Substitutions in an antibody Fv against the PilZ domain of VCA0042

The target is the PilZ domain of the cyclic di-GMP binding protein VCA0042 from Vibrio cholerae serotype O1.

Target sequence: QLRKEPRFELNLAGKVLFDEHRGDCELRDLSRSGCRFITPPLGKTYQVGDLVALEIFSDLRGTKTFPPLTGKICNLQRSLHHARYGLEFNEEGRNNAKNL

Starting Fv, numbered sequentially along each chain: VH: QVQLQESGPGLVKPSQTLSLTCSFSGFSLDDDDIAVGWIRQPSGKGLEWLAHIGAADKTHYNPSLKSRLTISKDTSKNQVSLKITSVTAADTAVYFCARIDRILRTFDSWGQGTLVTVSS VL: DIQMTQSTSSLSASVGDRVTITCRASQSIDNLLNWYQQKPGKAVKLLIYWDAFLESGVPSRFSGSGSGTDYTLTISSLQQEDFATYFCQQALKYSFTFGQGTKLEIK

Backbone model:
């Protein structure tokens, strides 16, 4: 009865904007309603409920050709090598995800 | 549709407190993504952000004016209010309220503005 | 605070011209720059967010570009309805600041 949305795996460099902080991230998967991304283990940590924007780059030079993916952190999992986050899109983020 | 409208006194005497109210519709301040803020524009000059307030009573004030500003909200009435104490002629301006997207940091819907003149 | 400077206070152009309006930040803002249009007696309108992305309903003749501290708004073929004052705004710090505005006058 519960069918999950398709998720598309990918590896795209980007930045996560939260508050006045911009940190490195890597987008790891994407669906219509959300995405997952990772950050360096020693960098800024984000919490469930944090409102963030992801700037996803279209090339290795950091070119921004996609509008930001916006929403709220809905889960997190830390490991020795990465902090991994789930992002649930708001309406703007869902609209912008179509462009990826 | 999103609409915002400013209400203010028109004329205020120096040293008094200027009180402004923003009434809005088409969105709610219960939404974590959203804030309402105040921006002013003296005649022939640029825009100066004053303050904004979002969900969970998160407030931000222009540091150069912070001691004179108080922003508040009434979520049930869809209203945001601003008070500016000890006004002078330098506070004469058109005052706008606007919806702020807290994630994108955009002022994405504005009221039409209300003129406030500080004159003895 | 981040100071935003629009060094040109007004410029004149004809319908059909390509027009550029510049904005400079006092420090790097990483393309977190928005553009607004103000017409007399009307509400201010968001045109472009984060340097390059058009707000819904904004004509494609408007575009933004820039990096670091230097940003431009371009109108590729000026229309009669584009005469207005244009403001930039930095979106990096919540102590928001705007440029002084550039008034575009149509000959």
């Amino acid at each position: 009865q519960l069918r999950k949305e398709p998720r598309f795996e990918l590896n795209l460099a980007g930045k996560v904007l939260f508050d006045e902080h911009r940190g490195d991230c890597e987008l790891r998967d994407l669906s219509r309603s959300g995405c997952r991304f990772i950050t360096p283990p020693l960098g800024k940590t984000y919490q469930v409920g944090d409102l963030v924007a992801l700037e996803i780059f279209s090339d290795l030079r950091g070119t921004k050709t996609f509008p930001p993916l916006t929403g709220k952190i809905c889960n997190l999992q830390r490991s020795l090598h990465h902090a991994r986050y789930g992002l649930e899109f708001n309406e703007e983020g869902r609209n912008n995800a179509k462009n990826l | 549709q999103v609409q915002l409208q400013e209400s203010g006194p028109g004329l205020v005497k120096p040293s008094q407190t200027l009180s402004l109210t923003c009434s809005f519709s088409g969105f709610s301040l219960d939404d974590d993504d959203i804030a309402v803020g105040w921006i002013r524009q003296p005649s022939g000059k640029g825009l100066e952000w004053l303050a904004h307030i979002g969900a969970a009573d998160k407030t931000h004030y222009n540091p150069s004016l912070k001691s004179r500003l108080t922003i508040s909200k009434d979520t049930s009435k869809n209203q945001v209010s601003l008070k500016i104490t000890s006004v002078t002629a330098a506070d004469t301006a058109v005052y706008f309220c606007a919806r702020i997207d807290r994630i994108l940091r955009t002022f994405d819907s504005w009221g039409q503005g209300t003129l406030v003149t500080v004159s003895s | 605070d981040i100071q935003m400077t629009q060094s040109t206070s007004s410029l004149s152009a004809s319908v059909g011209d390509r027009v550029t309006i510049t904005c400079r930040a006092s420090q790097s803002i990483d393309n977190l720059l928005n553009w607004y249009q103000q017409k007399p007696g009307k509400a201010v309108k968001l045109l472009i967010y984060w340097d390059a992305f058009l707000e819904s309903g904004v004509p494609s003749r408007f575009s933004g570009s820039g990096s670091g501290t230097d940003y431009t708004l371009t109108i590729s073929s000026l229309q009669q309805e584009d005469f207005a004052t244009y403001f930039c705004q930095q979106a990096l710090k919540y102590s928001f600041t705007f440029g002084q505005g550039t008034k575009l006058e149509i000959k």

All structures and binding effects described here are predicted by computation rather than measured in a laboratory.

What does heavy A55S, in CDR-H2, do to the starting sequence?

Prediction: Predicted affinity is essentially unchanged. Neither alanine nor serine keeps a lasting contact with the target, so the added hydroxyl appears to have no partner there. The starting sequence remains the parent sequence.

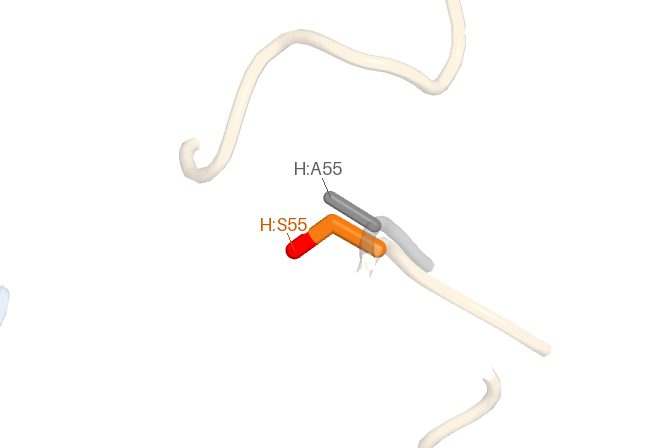
Heavy A55S is shown with the old side chain in gray and the new one in orange; target residues, blue in close-ups, are too distant to appear here. Here and below, any dashes link polar atoms that lie close in one sampled model; the text goes by what most predictions agree on, which may be fewer bonds.

How does light L32F, in CDR-L1, affect binding?

Prediction: The mutant is predicted to bind far worse. Leucine rests against target L17, while phenylalanine also reaches target R22 and E55. Elsewhere, light Y49 loses its packing against target P68 and its hydrogen bond to target E92, and heavy D101 comes close to the like charge of that glutamate. The larger ring may shift the antibody at the expense of other contacts. The leucine stays.

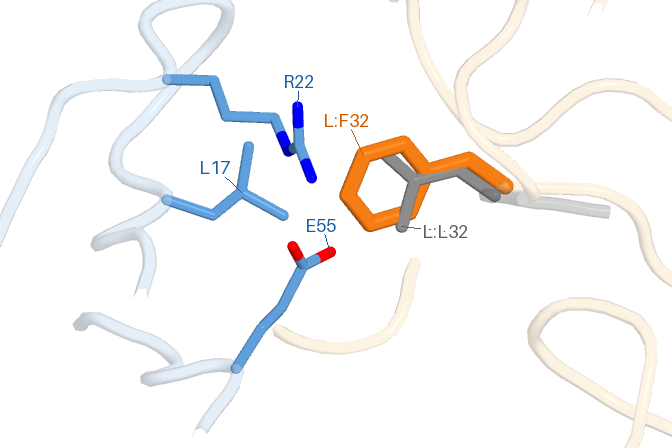
Light L32F is shown with target L17, R22 and E55.

What happens when light D30E lengthens an acidic side chain in CDR-L1?

Prediction: The modelled interface is about as good as before. Both acids lie against target R22 and form a salt bridge with it, suggesting that this pairing tolerates either length. The parent sequence keeps aspartate.

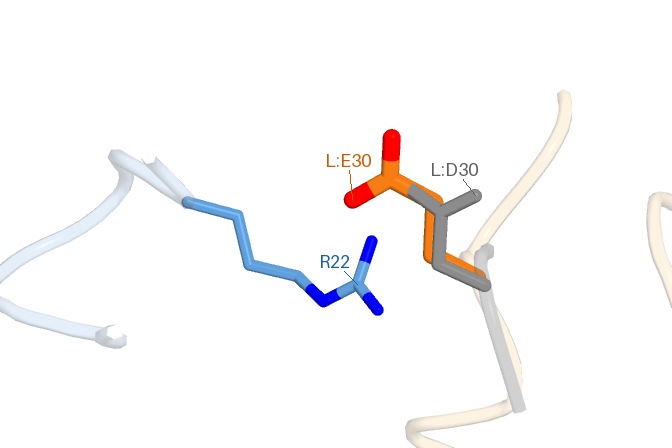
Light D30E is shown beside target R22.

What is the combined effect of heavy I103S, light N31D and light Y94N?

Prediction: By the model, this mutant is far less likely to bind. In the parent sequence, heavy I103 in CDR-H3 sits on target L51, A53, T70 and G71. Light N31 touches target K64, and light Y94 lies against target D19 and E20, with a backbone hydrogen bond to the latter. The mutant cannot be placed reliably, so its contacts are unknown. Serine would cover the largely nonpolar patch poorly, but no single substitution can be blamed. None is kept.

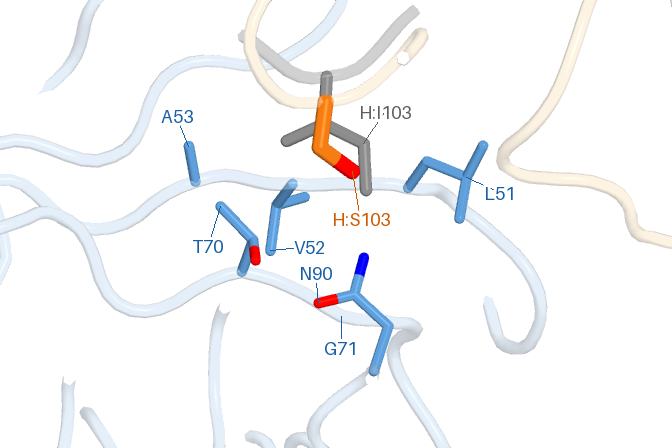
Heavy I103S is shown with target L51, V52, A53, T70, G71 and N90.

How does a mutant with heavy R105N, light E55Q and light S95P compare with the parent sequence?

Prediction: It is inferior by the score. Heavy R105 in CDR-H3 leans on target L17 and hydrogen bonds to the backbone of target D19, whereas asparagine holds no persistent contact. Light position 55 stays off the target either way, and proline loses the faint contact of light S95 with target E20. Heavy D33 and I103 gain some packing, while light Y94 loses its packing on target D19. Losing the arginine's contacts is a plausible cause, though proline could also reshape CDR-L3. The parent sequence stands.

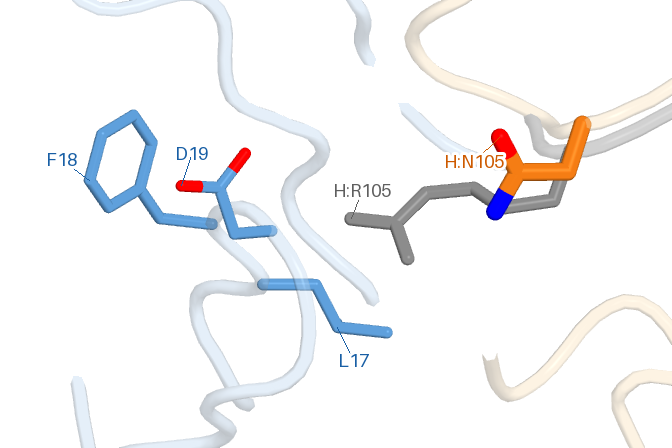
Heavy R105N is shown with target L17, F18 and D19.

What does heavy R105H do on its own?

Prediction: Predicted affinity increases. Histidine keeps the packing against target L17, although the hydrogen bond to the target D19 backbone is absent from this model. Heavy I103 gains contact with target V52, and light D30 gains a backbone hydrogen bond to target R22. Against that, heavy L104 leaves target E92 and the acidic heavy D101 approaches it. A compact ring may let the surrounding loops settle better while still covering the target leucine. Heavy R105H enters the parent sequence.

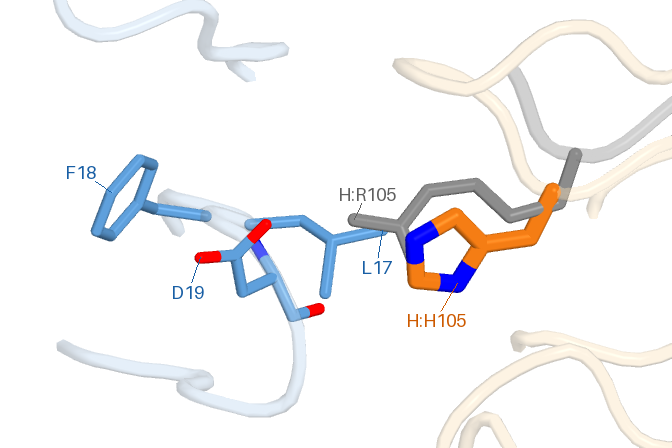
Heavy R105H is shown with target L17, F18 and D19.

What follows from heavy D33E in CDR-H1?

Prediction: The modelled interface improves. Aspartate only hydrogen bonds to target N90, while glutamate keeps that bond and also packs against target L51 and N90. The extra methylene probably supplies the reach. Elsewhere, heavy R102 gains a salt bridge to target D19, and heavy I103 loses contact with target V52. The substitution is carried forward.

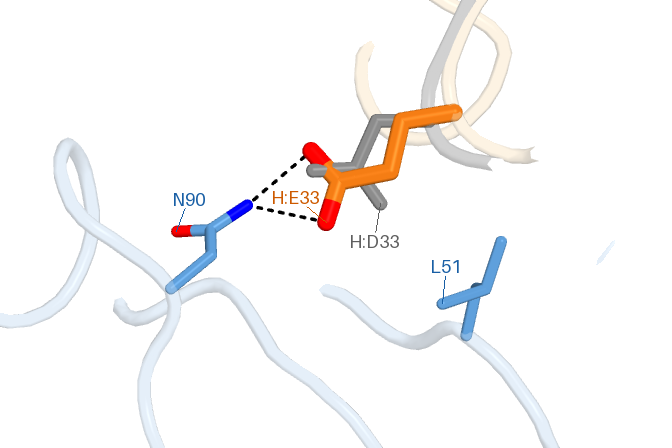
Heavy D33E is shown with target L51 and N90.

How do heavy H105W, light W50E and light F53W act together?

Prediction: Predicted affinity decreases sharply. In the parent sequence, light W50 spans target L17, A53, E55 and P68, and light F53 lies along the target loop from T65 to P68. Heavy H105 touches target L17 and now bonds to the target D19 backbone. No trustworthy binding arrangement emerges for the mutant. Glutamate removes a broad aromatic surface from CDR-L2 and could repel target E55, but either new tryptophan might also crowd the interface. All three are discarded.

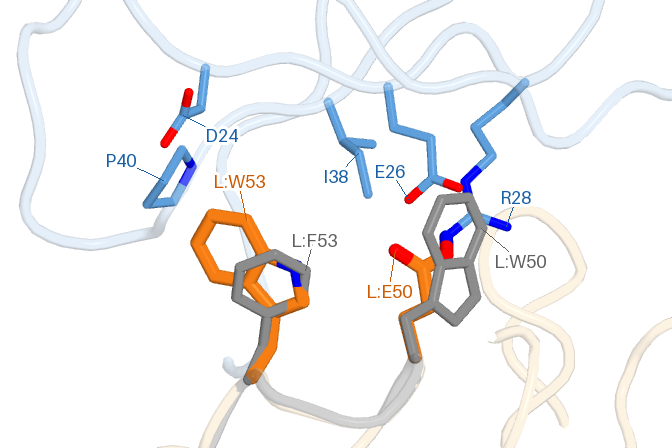
Light W50E and F53W are shown with the old binder overlaid on the new pose, near target D24, E26, R28, I38 and P40.

What results from combining heavy E33D, L104I and H105R?

Prediction: This mutant is predicted to bind much worse. Aspartate keeps the bond to target N90 but gives up glutamate's packing. Heavy L104 rests on target P68 and T70, which isoleucine only grazes, and arginine makes the same contacts as histidine. The salt bridges from heavy D32 to target K72 and from heavy R102 to target D19 disappear. Because two substitutions undo earlier gains, the cost of the branched isoleucine itself is uncertain. The parent sequence is retained.

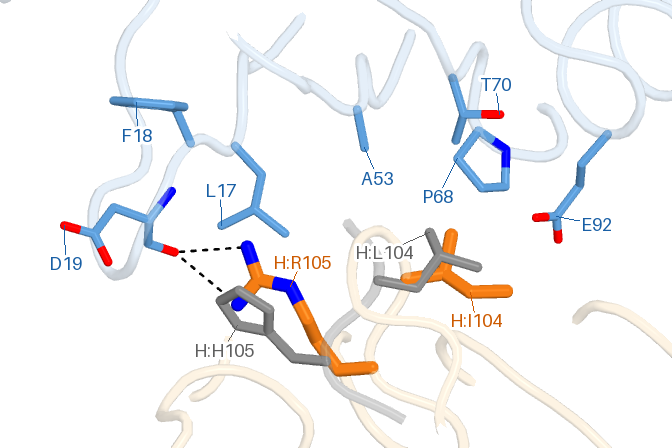
Heavy H105R and L104I are shown with target L17, F18, D19, A53, P68, T70 and E92.

Where do light A52R, K93R and Y94L leave the design?

Prediction: The mutant is slightly superior by the score. Light R52 brushes target T63 and T65, where alanine has no stable contact, and light R93 lies against target E20 as lysine does. Light L94 preserves tyrosine's packing on target D19 and E20 and its backbone bond to the latter, but loses the hydrogen bond to target D19. Heavy H105 also loses its bond to that residue's backbone. These contacts do not readily explain the small gain. All three substitutions join the parent sequence.

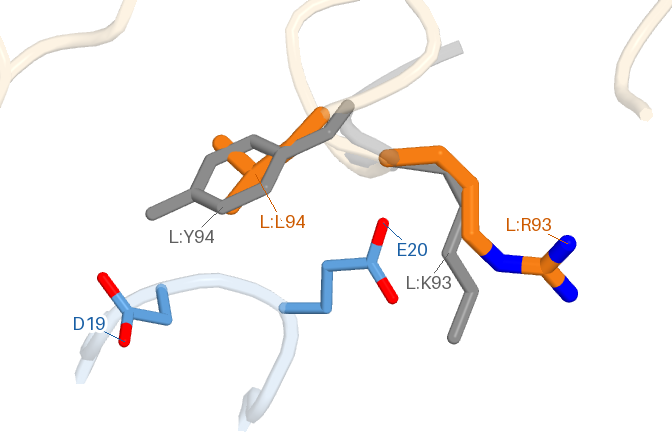
Light Y94L and K93R are shown with target D19 and E20.

What is the effect of heavy H60K with heavy I100V?

Prediction: By the model, binding is about as likely as before. Lysine in CDR-H2 just reaches target E20, where histidine has no lasting contact, and neither residue at heavy position 100 engages the target. Light D30 and F53 shed some contacts, and light D30 nears the like charge of target E55, with no evident net cost. Neither substitution is adopted.

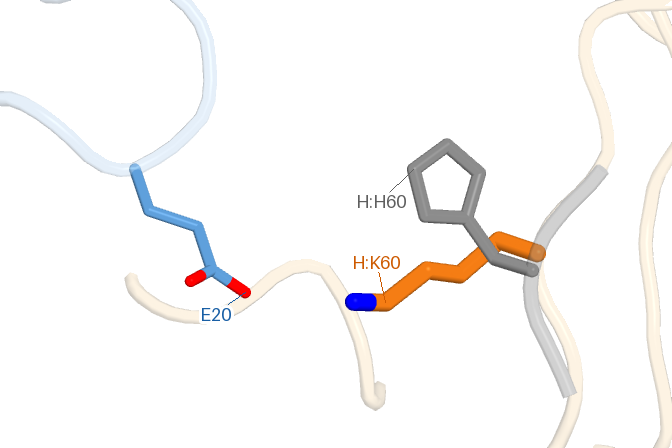
Heavy H60K is shown beside target E20.

How does the design respond to heavy D32M in CDR-H1?

Prediction: Predicted affinity holds roughly level. Aspartate forms a salt bridge with target K72, whereas methionine merely skims target L51. The bridge therefore seems to add little, perhaps because pairing the charges barely repays taking them out of water. Aspartate stays.

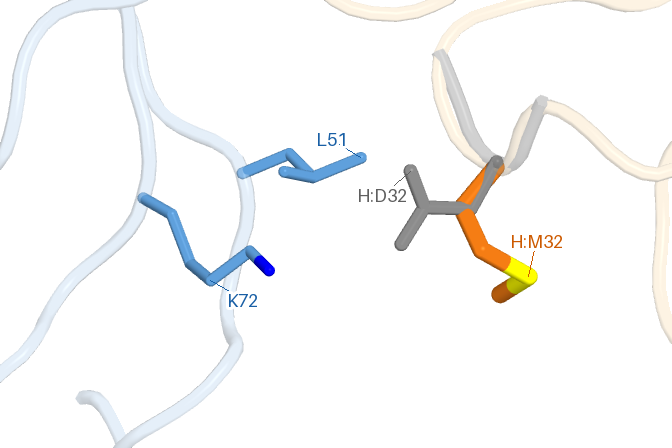
Heavy D32M is shown with target L51 and K72.

What happens when heavy H60K is paired with heavy D101N?

Prediction: The mutant is predicted to bind better. Lysine again makes only a glancing contact with target E20. Heavy D101 in CDR-H3 sits near the negative charge of target E92, and the neutral, similarly sized asparagine hydrogen bonds to it instead. Trading repulsion for a bond is a likely explanation, since the other mutant with heavy H60K shows no gain, but heavy D101N is not tested alone. Both are carried forward.

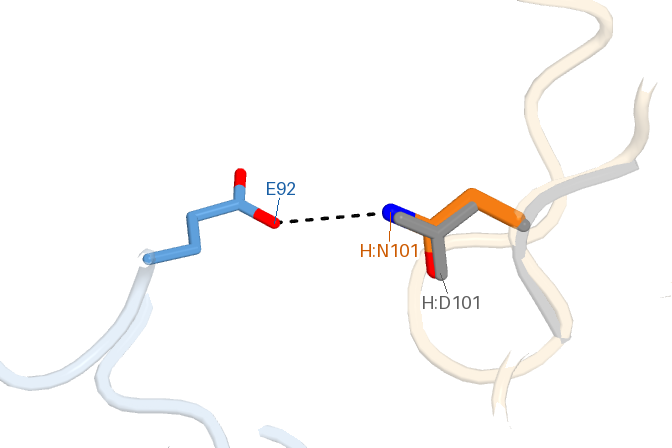
Heavy D101N is shown beside target E92.

What does heavy E33M do to this parent sequence?

Prediction: The modelled interface deteriorates. Methionine packs against target L51, K72 and N90 but lacks glutamate's hydrogen bond to target N90. Light R52 settles onto target T65, while light D30 loses its packing on target K15 and its backbone bond to target R22. Together with the aspartate result, this suggests that heavy position 33 benefits from both reach and a polar tip. Glutamate is kept.

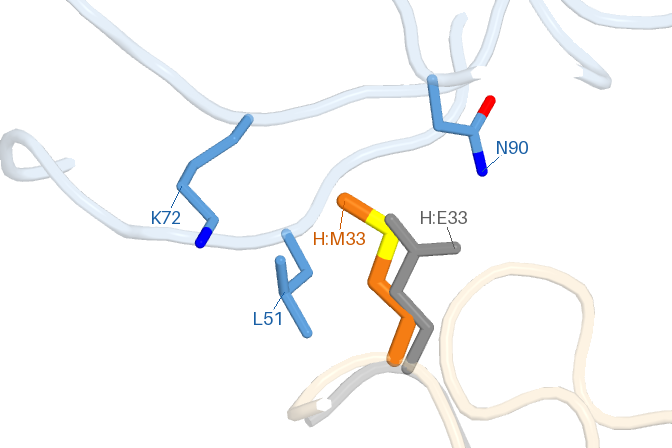
Heavy E33M is shown with target L51, K72 and N90.

The best design carries heavy D33E, H60K, D101N and R105H with light A52R, K93R and Y94L. It is predicted to bind far better than the starting sequence, and its interface is modelled with confidence.

Final sequence: VH: QVQLQESGPGLVKPSQTLSLTCSFSGFSLDDDEIAVGWIRQPSGKGLEWLAHIGAADKTKYNPSLKSRLTISKDTSKNQVSLKITSVTAADTAVYFCARINRILHTFDSWGQGTLVTVSS VL: DIQMTQSTSSLSASVGDRVTITCRASQSIDNLLNWYQQKPGKAVKLLIYWDRFLESGVPSRFSGSGSGTDYTLTISSLQQEDFATYFCQQALRLSFTFGQGTKLEIK

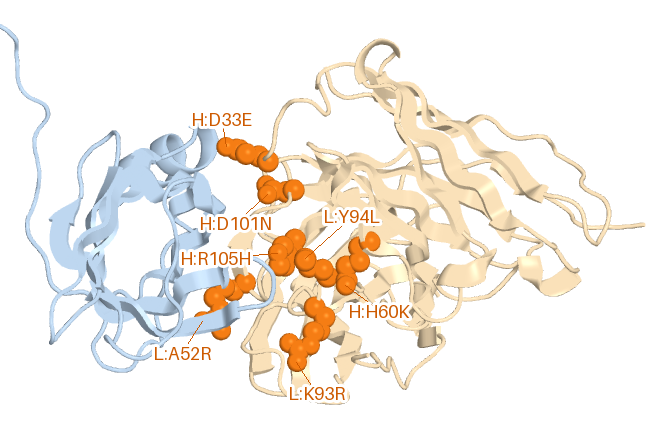
The final complex is shown with the target in pale blue, the binder in pale orange and the side chains that differ from the start as orange spheres.

The predictions favor a binder that covers target L17, L51, A53, P68 and T70 with nonpolar and aromatic side chains. Heavy I103 and L104 and light L32, W50 and F53 carry this packing, joined by a compact histidine at heavy 105. Around them, the models favor glutamate at heavy 33 to reach target L51 while bonding to target N90, and probably a neutral amide at heavy 101 opposite target E92. Either acid serves at light 30 against target R22, and the salt bridge from heavy 32 appears dispensable.

The predictions argue against phenylalanine at light 32 and against shortening heavy 33 or removing its polar tip. Small polar residues at heavy 103 or 105, isoleucine at heavy 104 and an acid at light 50 also look risky, although that evidence comes only from mutants with several substitutions.